# Substitutions in a Nanobody Against the Molybdopterin Synthase Sulfur Carrier Subunit

The target is the bacterial molybdopterin synthase sulfur carrier subunit, a small protein that carries sulfur for molybdenum cofactor synthesis on its C-terminal glycine-glycine tail. The binder is a nanobody, a single antibody domain that usually meets its target through three loops, CDR1, CDR2 and CDR3. Both chains are numbered sequentially along the sequences shown.

Target sequence: MKNKVLFFGILEDIVGSKELIISESNSSDELLKNIKKQYPELENKTFQIAVNQQIINTNTTLNDGDEIALLPPFAGG

Starting binder sequence: EVQLVESGGGLVQTGDSLRLSCAASGSVSSDDAMAWFRQAPGKQRELVARVVYSRYIEYADFAKVRFTISRDTAKQTVYLQMSSLRPEDTAVYYCAVLKITRAYWGQGTQVTVSS

Folding the sequences together gives this model.
Amino acid sequence: MKNKVLFFGILEDIVGSKELIISESNSSDELLKNIKKQYPELENKTFQIAVNQQIINTNTTLNDGDEIALLPPFAGG
Amino acid sequence: EVQLVESGGGLVQTGDSLRLSCAASGSVSSDDAMAWFRQAPGKQRELVARVVYSRYIEYADFAKVRFTISRDTAKQTVYLQMSSLRPEDTAVYYCAVLKITRAYWGQGTQVTVSS
Repeated sequence: MKNKVLFFGILEDIVGSKELIISESNSSDELLKNIKKQYPELENKTFQIAVNQQIINTNTTLNDGDEIALLPPFAGG
Repeated sequence: EVQLVESGGGLVQTGDSLRLSCAASGSVSSDDAMAWFRQAPGKQRELVARVVYSRYIEYADFAKVRFTISRDTAKQTVYLQMSSLRPEDTAVYYCAVLKITRAYWGQGTQVTVSS
């Protein structure tokens, strides 16, 4: 299973790339755990996650070829 | 500076549809979020939907099924298609441009849904 992960704003700067291919993750929580092992500075950042352009709020099953995006927060309010 | 003008509100019946539009003037980047919020009498302003980075969409739970947000980047315009309207959708609907450091708000457009 392979998923493209896109990084926006400060997250792109931390990772040093606009995108990575992440393998062998079956859920969004598992994917995030794997990414944070590789880039520990992400533990200190607040961001949202989108799966196939839909922002998610709960652990979500991932399928082969799903596109993931990590999105920094915006002002609101 | 960003200025926002909402349109498309009005008085409708339960079950009707409405399409709200919001045109932004000034500097809006594809990296900015454009959003719809609403405020009913006596309640706090709440998110309805937003589009970030021109493609990533978030809906409030109440909006997931009945409302659709879309963005026309060329016109710097965001739309809210509202279907199957109910009296509890009665509110002032506000357009917003959300940047990392601050938010810009429109004047709001009234949507009233009669039973």

Every structure and every outcome below is computed from a model; none is a laboratory measurement.

In the starting model, CDR2 of the binder does most of the work. Binder Y53 lies against target F8, L71, P72 and F74, while binder Y56 covers F8, A50, Q53, A69 and L71. Between them, binder R55 rests on target Q53. The backbone of binder I57 hydrogen-bonds with the backbone of target Q53 and I55, and binder E58 hydrogen-bonds to Q48 and touches I55. Binder A33 (CDR1) and V52 (CDR2) both meet target F74, and the backbone of binder K99 (CDR3) pairs with that of A75. The target surface is thus a greasy patch of strand residues, bordered by a polar loop and the flexible tail.

Each design below changes two binder residues in the reference, the best design so far. The starting binder is the first reference.

1. The first design carries Y53F and I57L, both in CDR2. Y53 touches target F8, L71, P72 and F74; I57 contributes its backbone hydrogen bonds with Q53 and I55. Y53F with I57L vs. the reference, predicted binding: a large advantage to the variant, which becomes the new reference. Both new residues keep the old contacts. The gains are nearby: binder R55 forms a salt bridge with target E67, and I100 settles against P72 and F74. The added pairing of opposite charges may contribute, but the two substitutions cannot be separated.

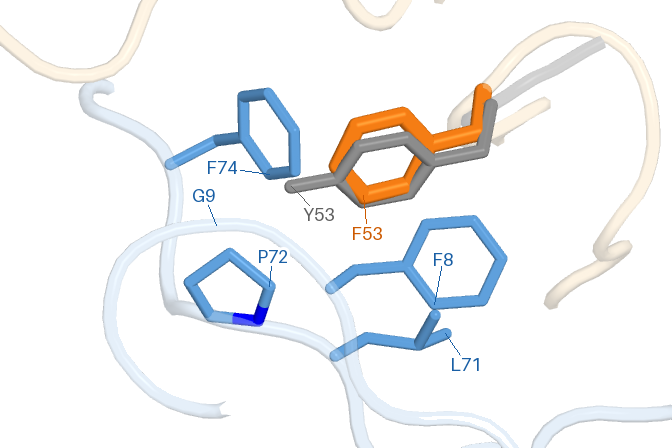
Close-up of Y53F, with the old side chain in gray, the new one in orange and target residues F8, G9, L71, P72 and F74 in blue. Here and below, any dashes link polar atoms that lie close in one sampled model; the text counts only contacts that most of the models share.

2. The next design combines L57Y in CDR2 with L98G in CDR3. L57 holds the backbone hydrogen bonds with target Q53 and I55, while L98 makes only light contact with F74, A75 and G76. The variant's predicted affinity probably rises above the reference, by a plain margin, and both substitutions are carried forward. Y57 keeps the backbone bonds, G98 still grazes F74 and A75, and binder A103 now meets A75. That small nonpolar contact may help, though the contacts do not show which substitution matters more.

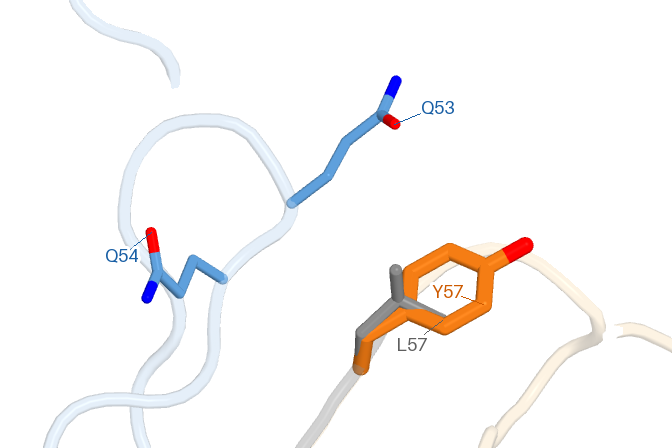
Close-up of L57Y, with target residues Q53 and Q54.

3. This design makes A33G in CDR1 and Y56L in CDR2. A33 sits against target F74; Y56 spans F8, A50, Q53, I55, A69 and L71. If the binder takes on this pair, its predicted engagement with the target will likely be badly impaired, so the reference stands. G33 only brushes F74, and L56 loses A50 and Q53. Elsewhere, the hydrogen bond from the R50 side chain to the G77 backbone disappears, as does the K99 backbone bond with A75. A likely reason is lost contact area, since both new side chains are smaller.

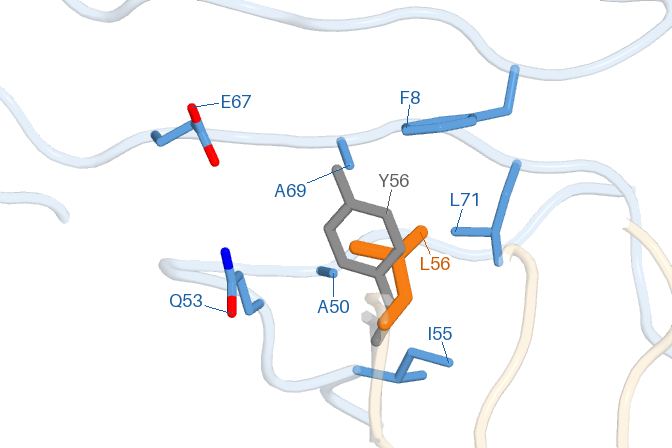
Close-up of Y56L, with target residues F8, A50, Q53, I55, E67, A69 and L71.

4. Here F53Y restores the starting residue at position 53, and Y56F changes its CDR2 neighbor. F53 lies on target F8, L71, P72 and F74; Y56 covers F8, A50, Q53, I55, A69 and L71. F53Y with Y56F vs. the reference, predicted binding: a large advantage to the variant, now the reference. Both residues keep their full sets of contacts, and the only listed loss is that of R55 against Q53. One plausible reason is that phenylalanine at 56 suits the nonpolar patch without placing a hydroxyl there.

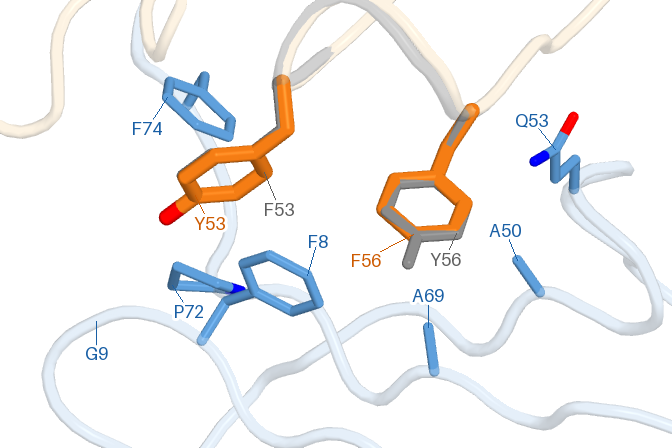
Close-up of Y56F and F53Y, with target residues F8, G9, A50, Q53, A69, P72 and F74.

5. The next pair is V52A and Y53R, side by side in CDR2. V52 rests on target F74, and Y53 reaches F8, L71, P72 and F74. The variant's predicted affinity probably sinks far below the reference, which is kept. A52 still meets F74, but R53 touches only F8 and F74, and binder I100 loses P72. Arginine brings a positive charge to a nonpolar patch and has no aromatic ring, which probably explains much of the drop, although V52A may add to it.

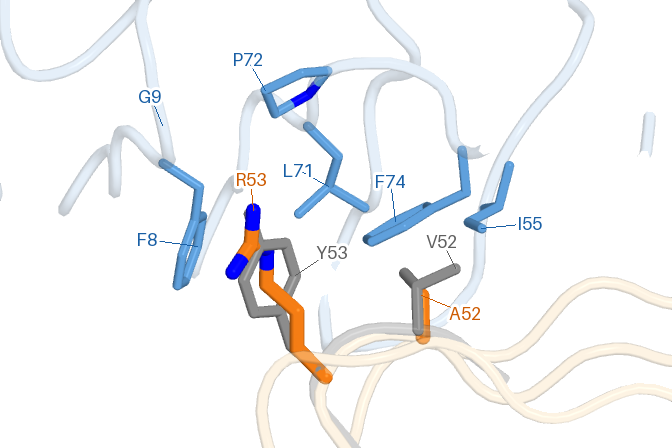
Close-up of Y53R and V52A, with target residues F8, G9, I55, L71, P72 and F74.

6. This design joins D31K in CDR1 to Y57T in CDR2. D31 makes only slight contact with target F74; Y57 supplies backbone hydrogen bonds to Q53 and I55. If the binder takes on these substitutions, its predicted engagement will likely be severely impaired, and the reference is unchanged. K31 still grazes F74, and T57 keeps both backbone bonds. Nearby, however, Y53 loses P72, and I100 loses both P72 and F74. Threonine is smaller than tyrosine and may support the surrounding loops less well, but the charge reversal at 31 could also matter.

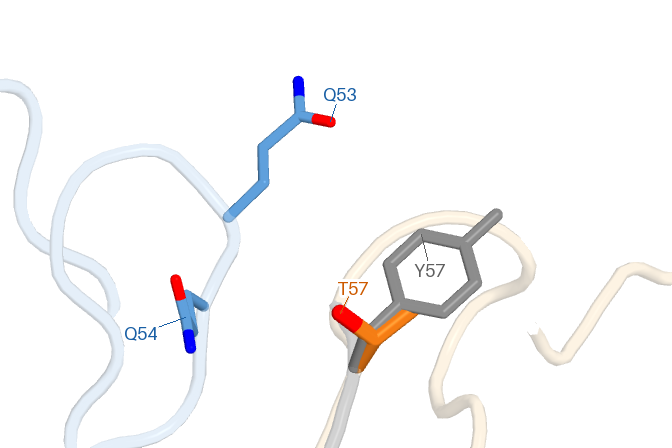
Close-up of Y57T, with target residues Q53 and Q54.

7. Next come F56Y and Y57T, adjacent in CDR2. F56 covers target F8, A50, Q53, I55, A69 and L71, and Y57 holds its backbone bonds with Q53 and I55. F56Y with Y57T vs. the reference, predicted binding: a large advantage to the reference, which stays. Neither residue loses a listed contact of its own, yet Y53 again loses P72 and I100 again loses P72 and F74. The returned hydroxyl at 56 may be unwelcome beside nonpolar residues, but T57 clouds the comparison.

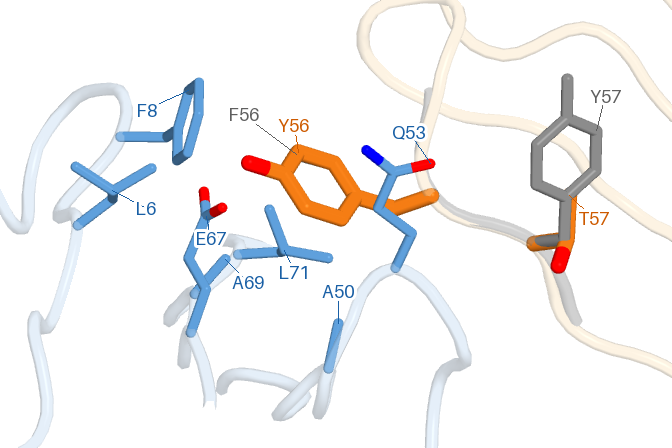
Close-up of F56Y and Y57T, with target residues L6, F8, A50, Q53, E67, A69 and L71.

8. The substitutions here are R50V in CDR2 and T101S in CDR3. The R50 side chain hydrogen-bonds to the backbone of target G77, near the end of the tail, while T101 is only in light contact with A75. The variant's predicted affinity probably sinks far below the reference, so neither change is kept. V50 turns to F74 instead, S101 stays much as T101 was, Y53 loses F74, and I100 loses P72 and F74. Valine's nonpolar side chain cannot replace the hydrogen bond to G77, a likely part of the cost.

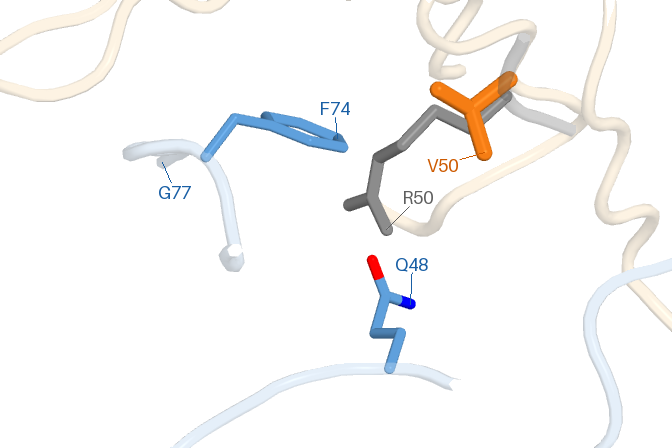
Close-up of R50V, with target residues Q48, F74 and G77.

9. This design pairs A33V in CDR1 with R102H in CDR3. A33 sits against target F74, and R102 lightly touches A75. If the binder takes on both, its predicted engagement will likely be impaired, by a plain rather than a large margin; the reference remains. V33 still meets F74 and H102 still grazes A75. Binder V52, though, trades F74 for L71, and I100 loses P72 and F74. Valine is bulkier than alanine and may crowd its neighbors around F74.

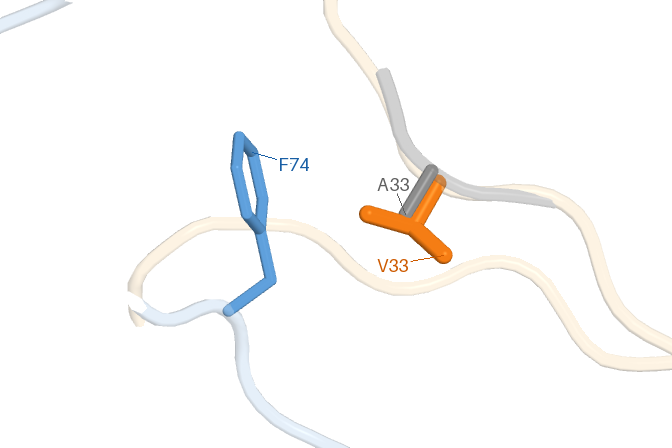
Close-up of A33V, with target residue F74.

10. Next are F56W in CDR2 and R102I in CDR3. F56 touches target F8, A50, Q53, I55, A69 and L71; R102 has slight contact with A75. F56W with R102I vs. the reference, predicted binding: a large advantage to the reference, which is retained. W56 adds L6 and E67 but gives up I55, and I102 reaches G76. Meanwhile, the R50 bond to G77 and the K99 backbone bond with A75 are both lost. Tryptophan is probably too large here, its extra contacts coming at the expense of others.

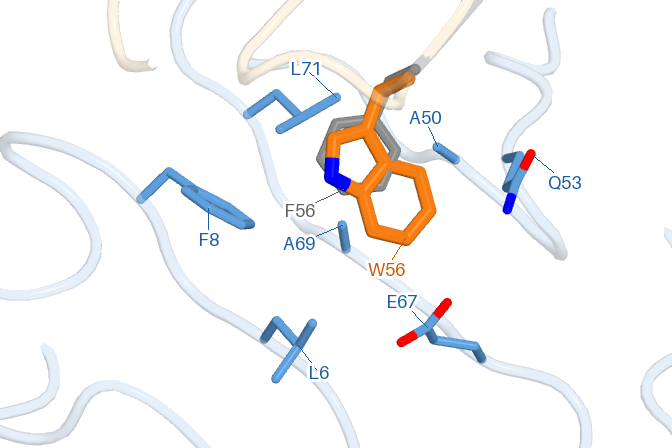
Close-up of F56W, with target residues L6, F8, A50, Q53, E67, A69 and L71.

11. This design contains R55M in CDR2 and I100L in CDR3. R55 forms the salt bridge with target E67, and I100 lies against P72 and F74. The variant's predicted affinity probably sinks below the reference, by a plain margin, and the reference is kept. L100 preserves both contacts of I100, whereas M55 merely grazes Q53. Methionine has no charge with which to answer E67, so the lost salt bridge is the likelier cause, though I100L is not tested alone.

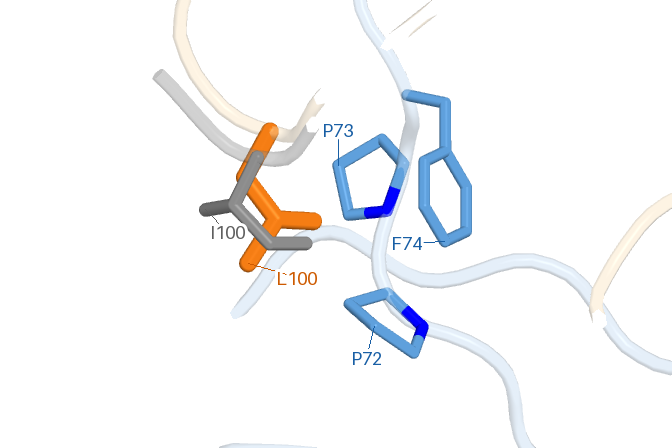
Close-up of I100L, with target residues P72, P73 and F74.

12. The pair here is A33W in CDR1 and K99L in CDR3. A33 rests on target F74; K99 joins its backbone to that of A75. If the binder takes on this pair, its predicted engagement will likely be severely impaired, so the reference stays. W33 keeps F74 and its side chain adds a hydrogen bond to the A75 backbone. L99, however, loses its backbone bond, I100 loses P72 and F74, and A103 loses A75. The bulk of tryptophan may push the neighboring loops out of place.

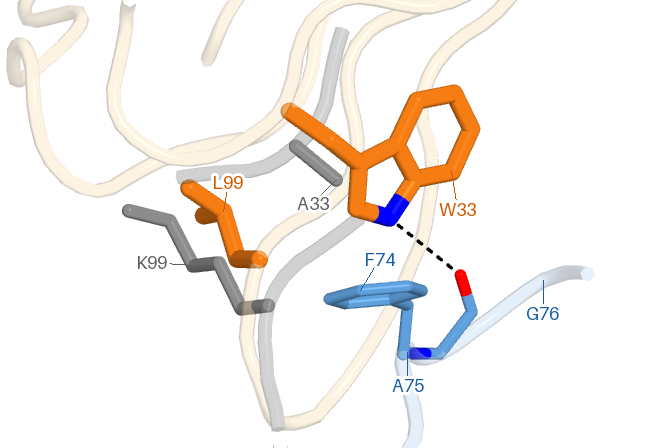
Close-up of A33W and K99L, with target residues F74, A75 and G76.

13. Both substitutions now fall in CDR3: I100P and R102Y. I100 touches target P72 and F74, while R102 has only light contact with A75. I100P with R102Y vs. the reference, predicted binding: a large advantage to the reference, which is unchanged. P100 keeps F74 and gains a backbone bond with A75; Y102 gains F74, A75 and G76, plus its own backbone bond with A75. Yet the R50 bond to G77, the K99 bond to A75 and the A103 contact all vanish. Proline's rigid ring may reshape the loop unfavorably.

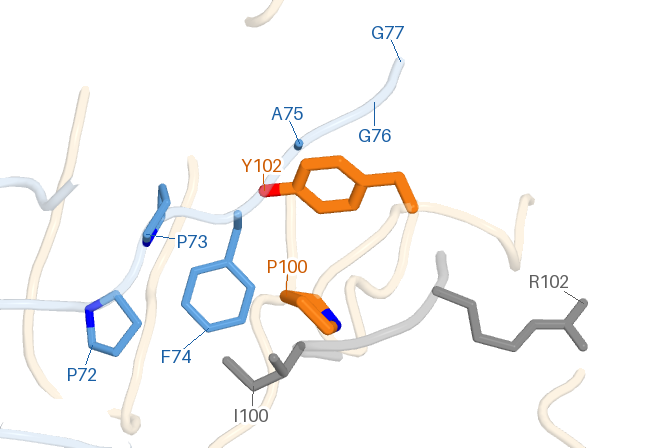
Close-up of I100P and R102Y, with target residues P72, P73, F74, A75, G76 and G77.

14. This design has Y57H in CDR2 and T101L in CDR3. Y57 holds the backbone hydrogen bonds with target Q53 and I55, and T101 lightly touches A75. The variant's predicted affinity probably sinks below the reference, by a plain margin, and neither change is adopted. H57 keeps the backbone bonds and L101 the light touch; the one listed loss is I100 against P72. Histidine is smaller and more polar than tyrosine, which may matter, but the contacts explain little.

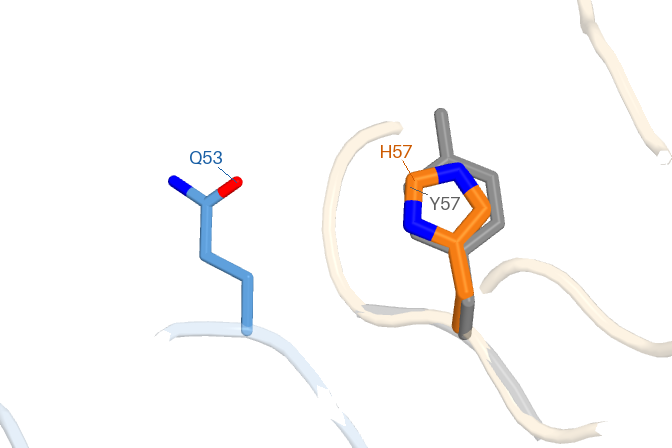
Close-up of Y57H, with target residue Q53.

15. Here Y57T in CDR2 is joined by T101D in CDR3. Y57 again supplies backbone bonds to target Q53 and I55, and T101 slight contact with A75. If the binder takes on both, its predicted engagement will likely be greatly impaired; the reference stands. T57 keeps the backbone bonds, D101 still grazes A75, and I100 loses P72. The smaller threonine side chain is again a possible cause, but the new negative charge at 101 cannot be excluded.

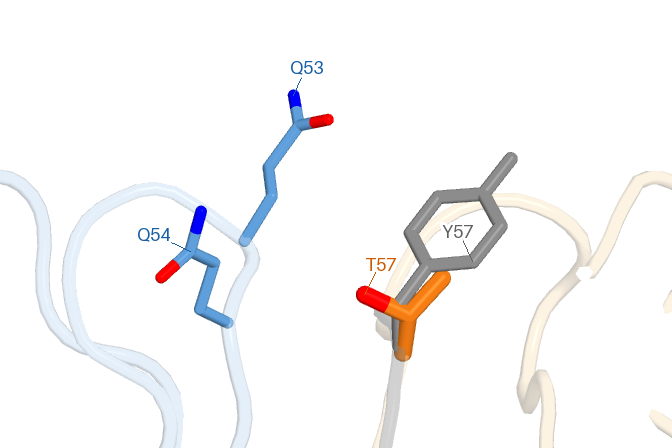
Close-up of Y57T, with target residues Q53 and Q54.

16. Two CDR2 positions change here, through R55S and Y57L. R55 makes the salt bridge with target E67, and Y57 the backbone bonds with Q53 and I55. R55S with Y57L vs. the reference, predicted binding: a large advantage to the reference, which is kept. S55 hydrogen-bonds to Q53 and L57 retains the backbone bonds, but F56 loses I55 and I100 loses P72. Serine's new hydrogen bond probably does not make up for the lost charge pairing, and Y57L may also contribute.

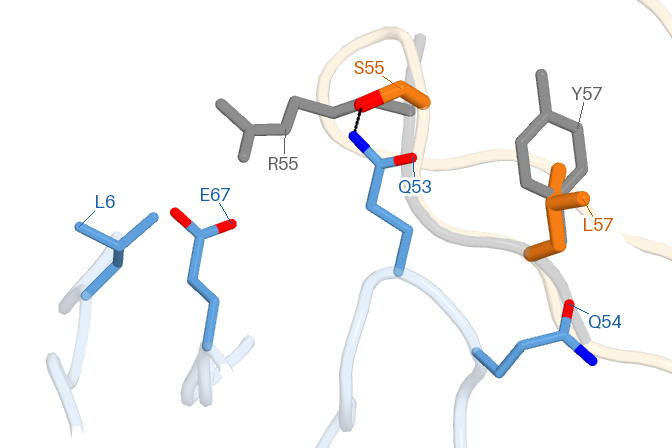
Close-up of Y57L and R55S, with target residues L6, Q53, Q54 and E67.

17. This design alters CDR1 alone, with D32L and A33G. D32 makes slight contact with target F74, and A33 sits firmly against it. The variant's predicted affinity probably sinks far below the reference, which remains in place. L32 has no steady contact with the target, and G33 only skims F74. Y53 loses F74 and I100 loses both P72 and F74, while R50 gains F74. Without a side chain, glycine gives F74 less to rest against, a likely part of the loss.

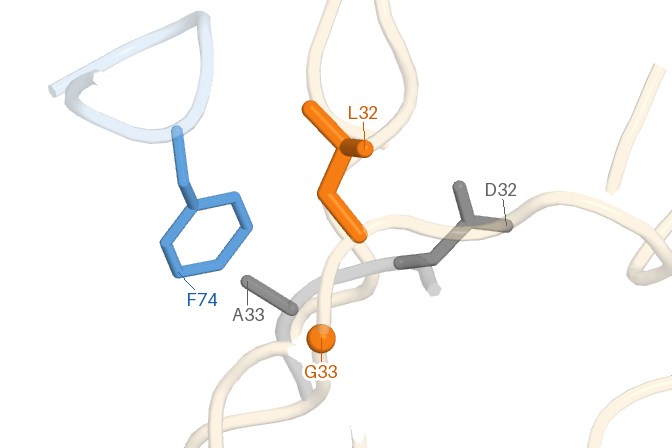
Close-up of A33G and D32L, with target residue F74.

The best design overall is therefore the fourth, predicted to bind far better than the starting binder. It differs from the start by Y56F, I57Y and L98G; position 53 has returned to tyrosine.

Final binder sequence: EVQLVESGGGLVQTGDSLRLSCAASGSVSSDDAMAWFRQAPGKQRELVARVVYSRFYEYADFAKVRFTISRDTAKQTVYLQMSSLRPEDTAVYYCAVGKITRAYWGQGTQVTVSS

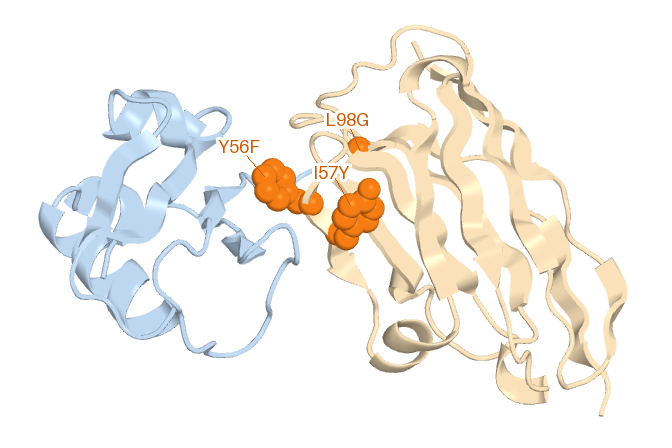
The whole final complex, with the target in pale blue, the binder in pale orange and the side chains that differ from the start as orange spheres.

What does this target want from a binder? The predictions favor a broad nonpolar surface from CDR2, held in place by a few polar contacts around its edge. Since every design changes two residues, these lessons are tendencies rather than isolated effects.

At binder position 56, over target F8, A50, A69 and L71, phenylalanine is favored. Leucine, tyrosine and tryptophan all appear in designs that fare far worse than their references. Position 53, facing F8, L71, P72 and F74, favors an aromatic residue; tyrosine and phenylalanine both appear in improved designs, while arginine is best avoided. Position 33 favors alanine against F74, since glycine, valine and tryptophan all accompany losses.

At position 57, the backbone bonds to Q53 and I55 survive every substitution, so they cannot explain the differences. Tyrosine is nevertheless favored over leucine, histidine and threonine. Around the edge, the predictions favor arginine at 55 to pair with E67 and arginine at 50 to reach the backbone of G77. In CDR3, they favor keeping the K99 backbone bond to A75 and a nonpolar residue at 100 beside P72 and F74, with isoleucine the safest choice and proline best avoided.

The broader caution is that new contacts do not guarantee a better prediction. Larger residues at 33, 56 and 102 add contacts of their own in several designs, yet those designs lose others and fare worse.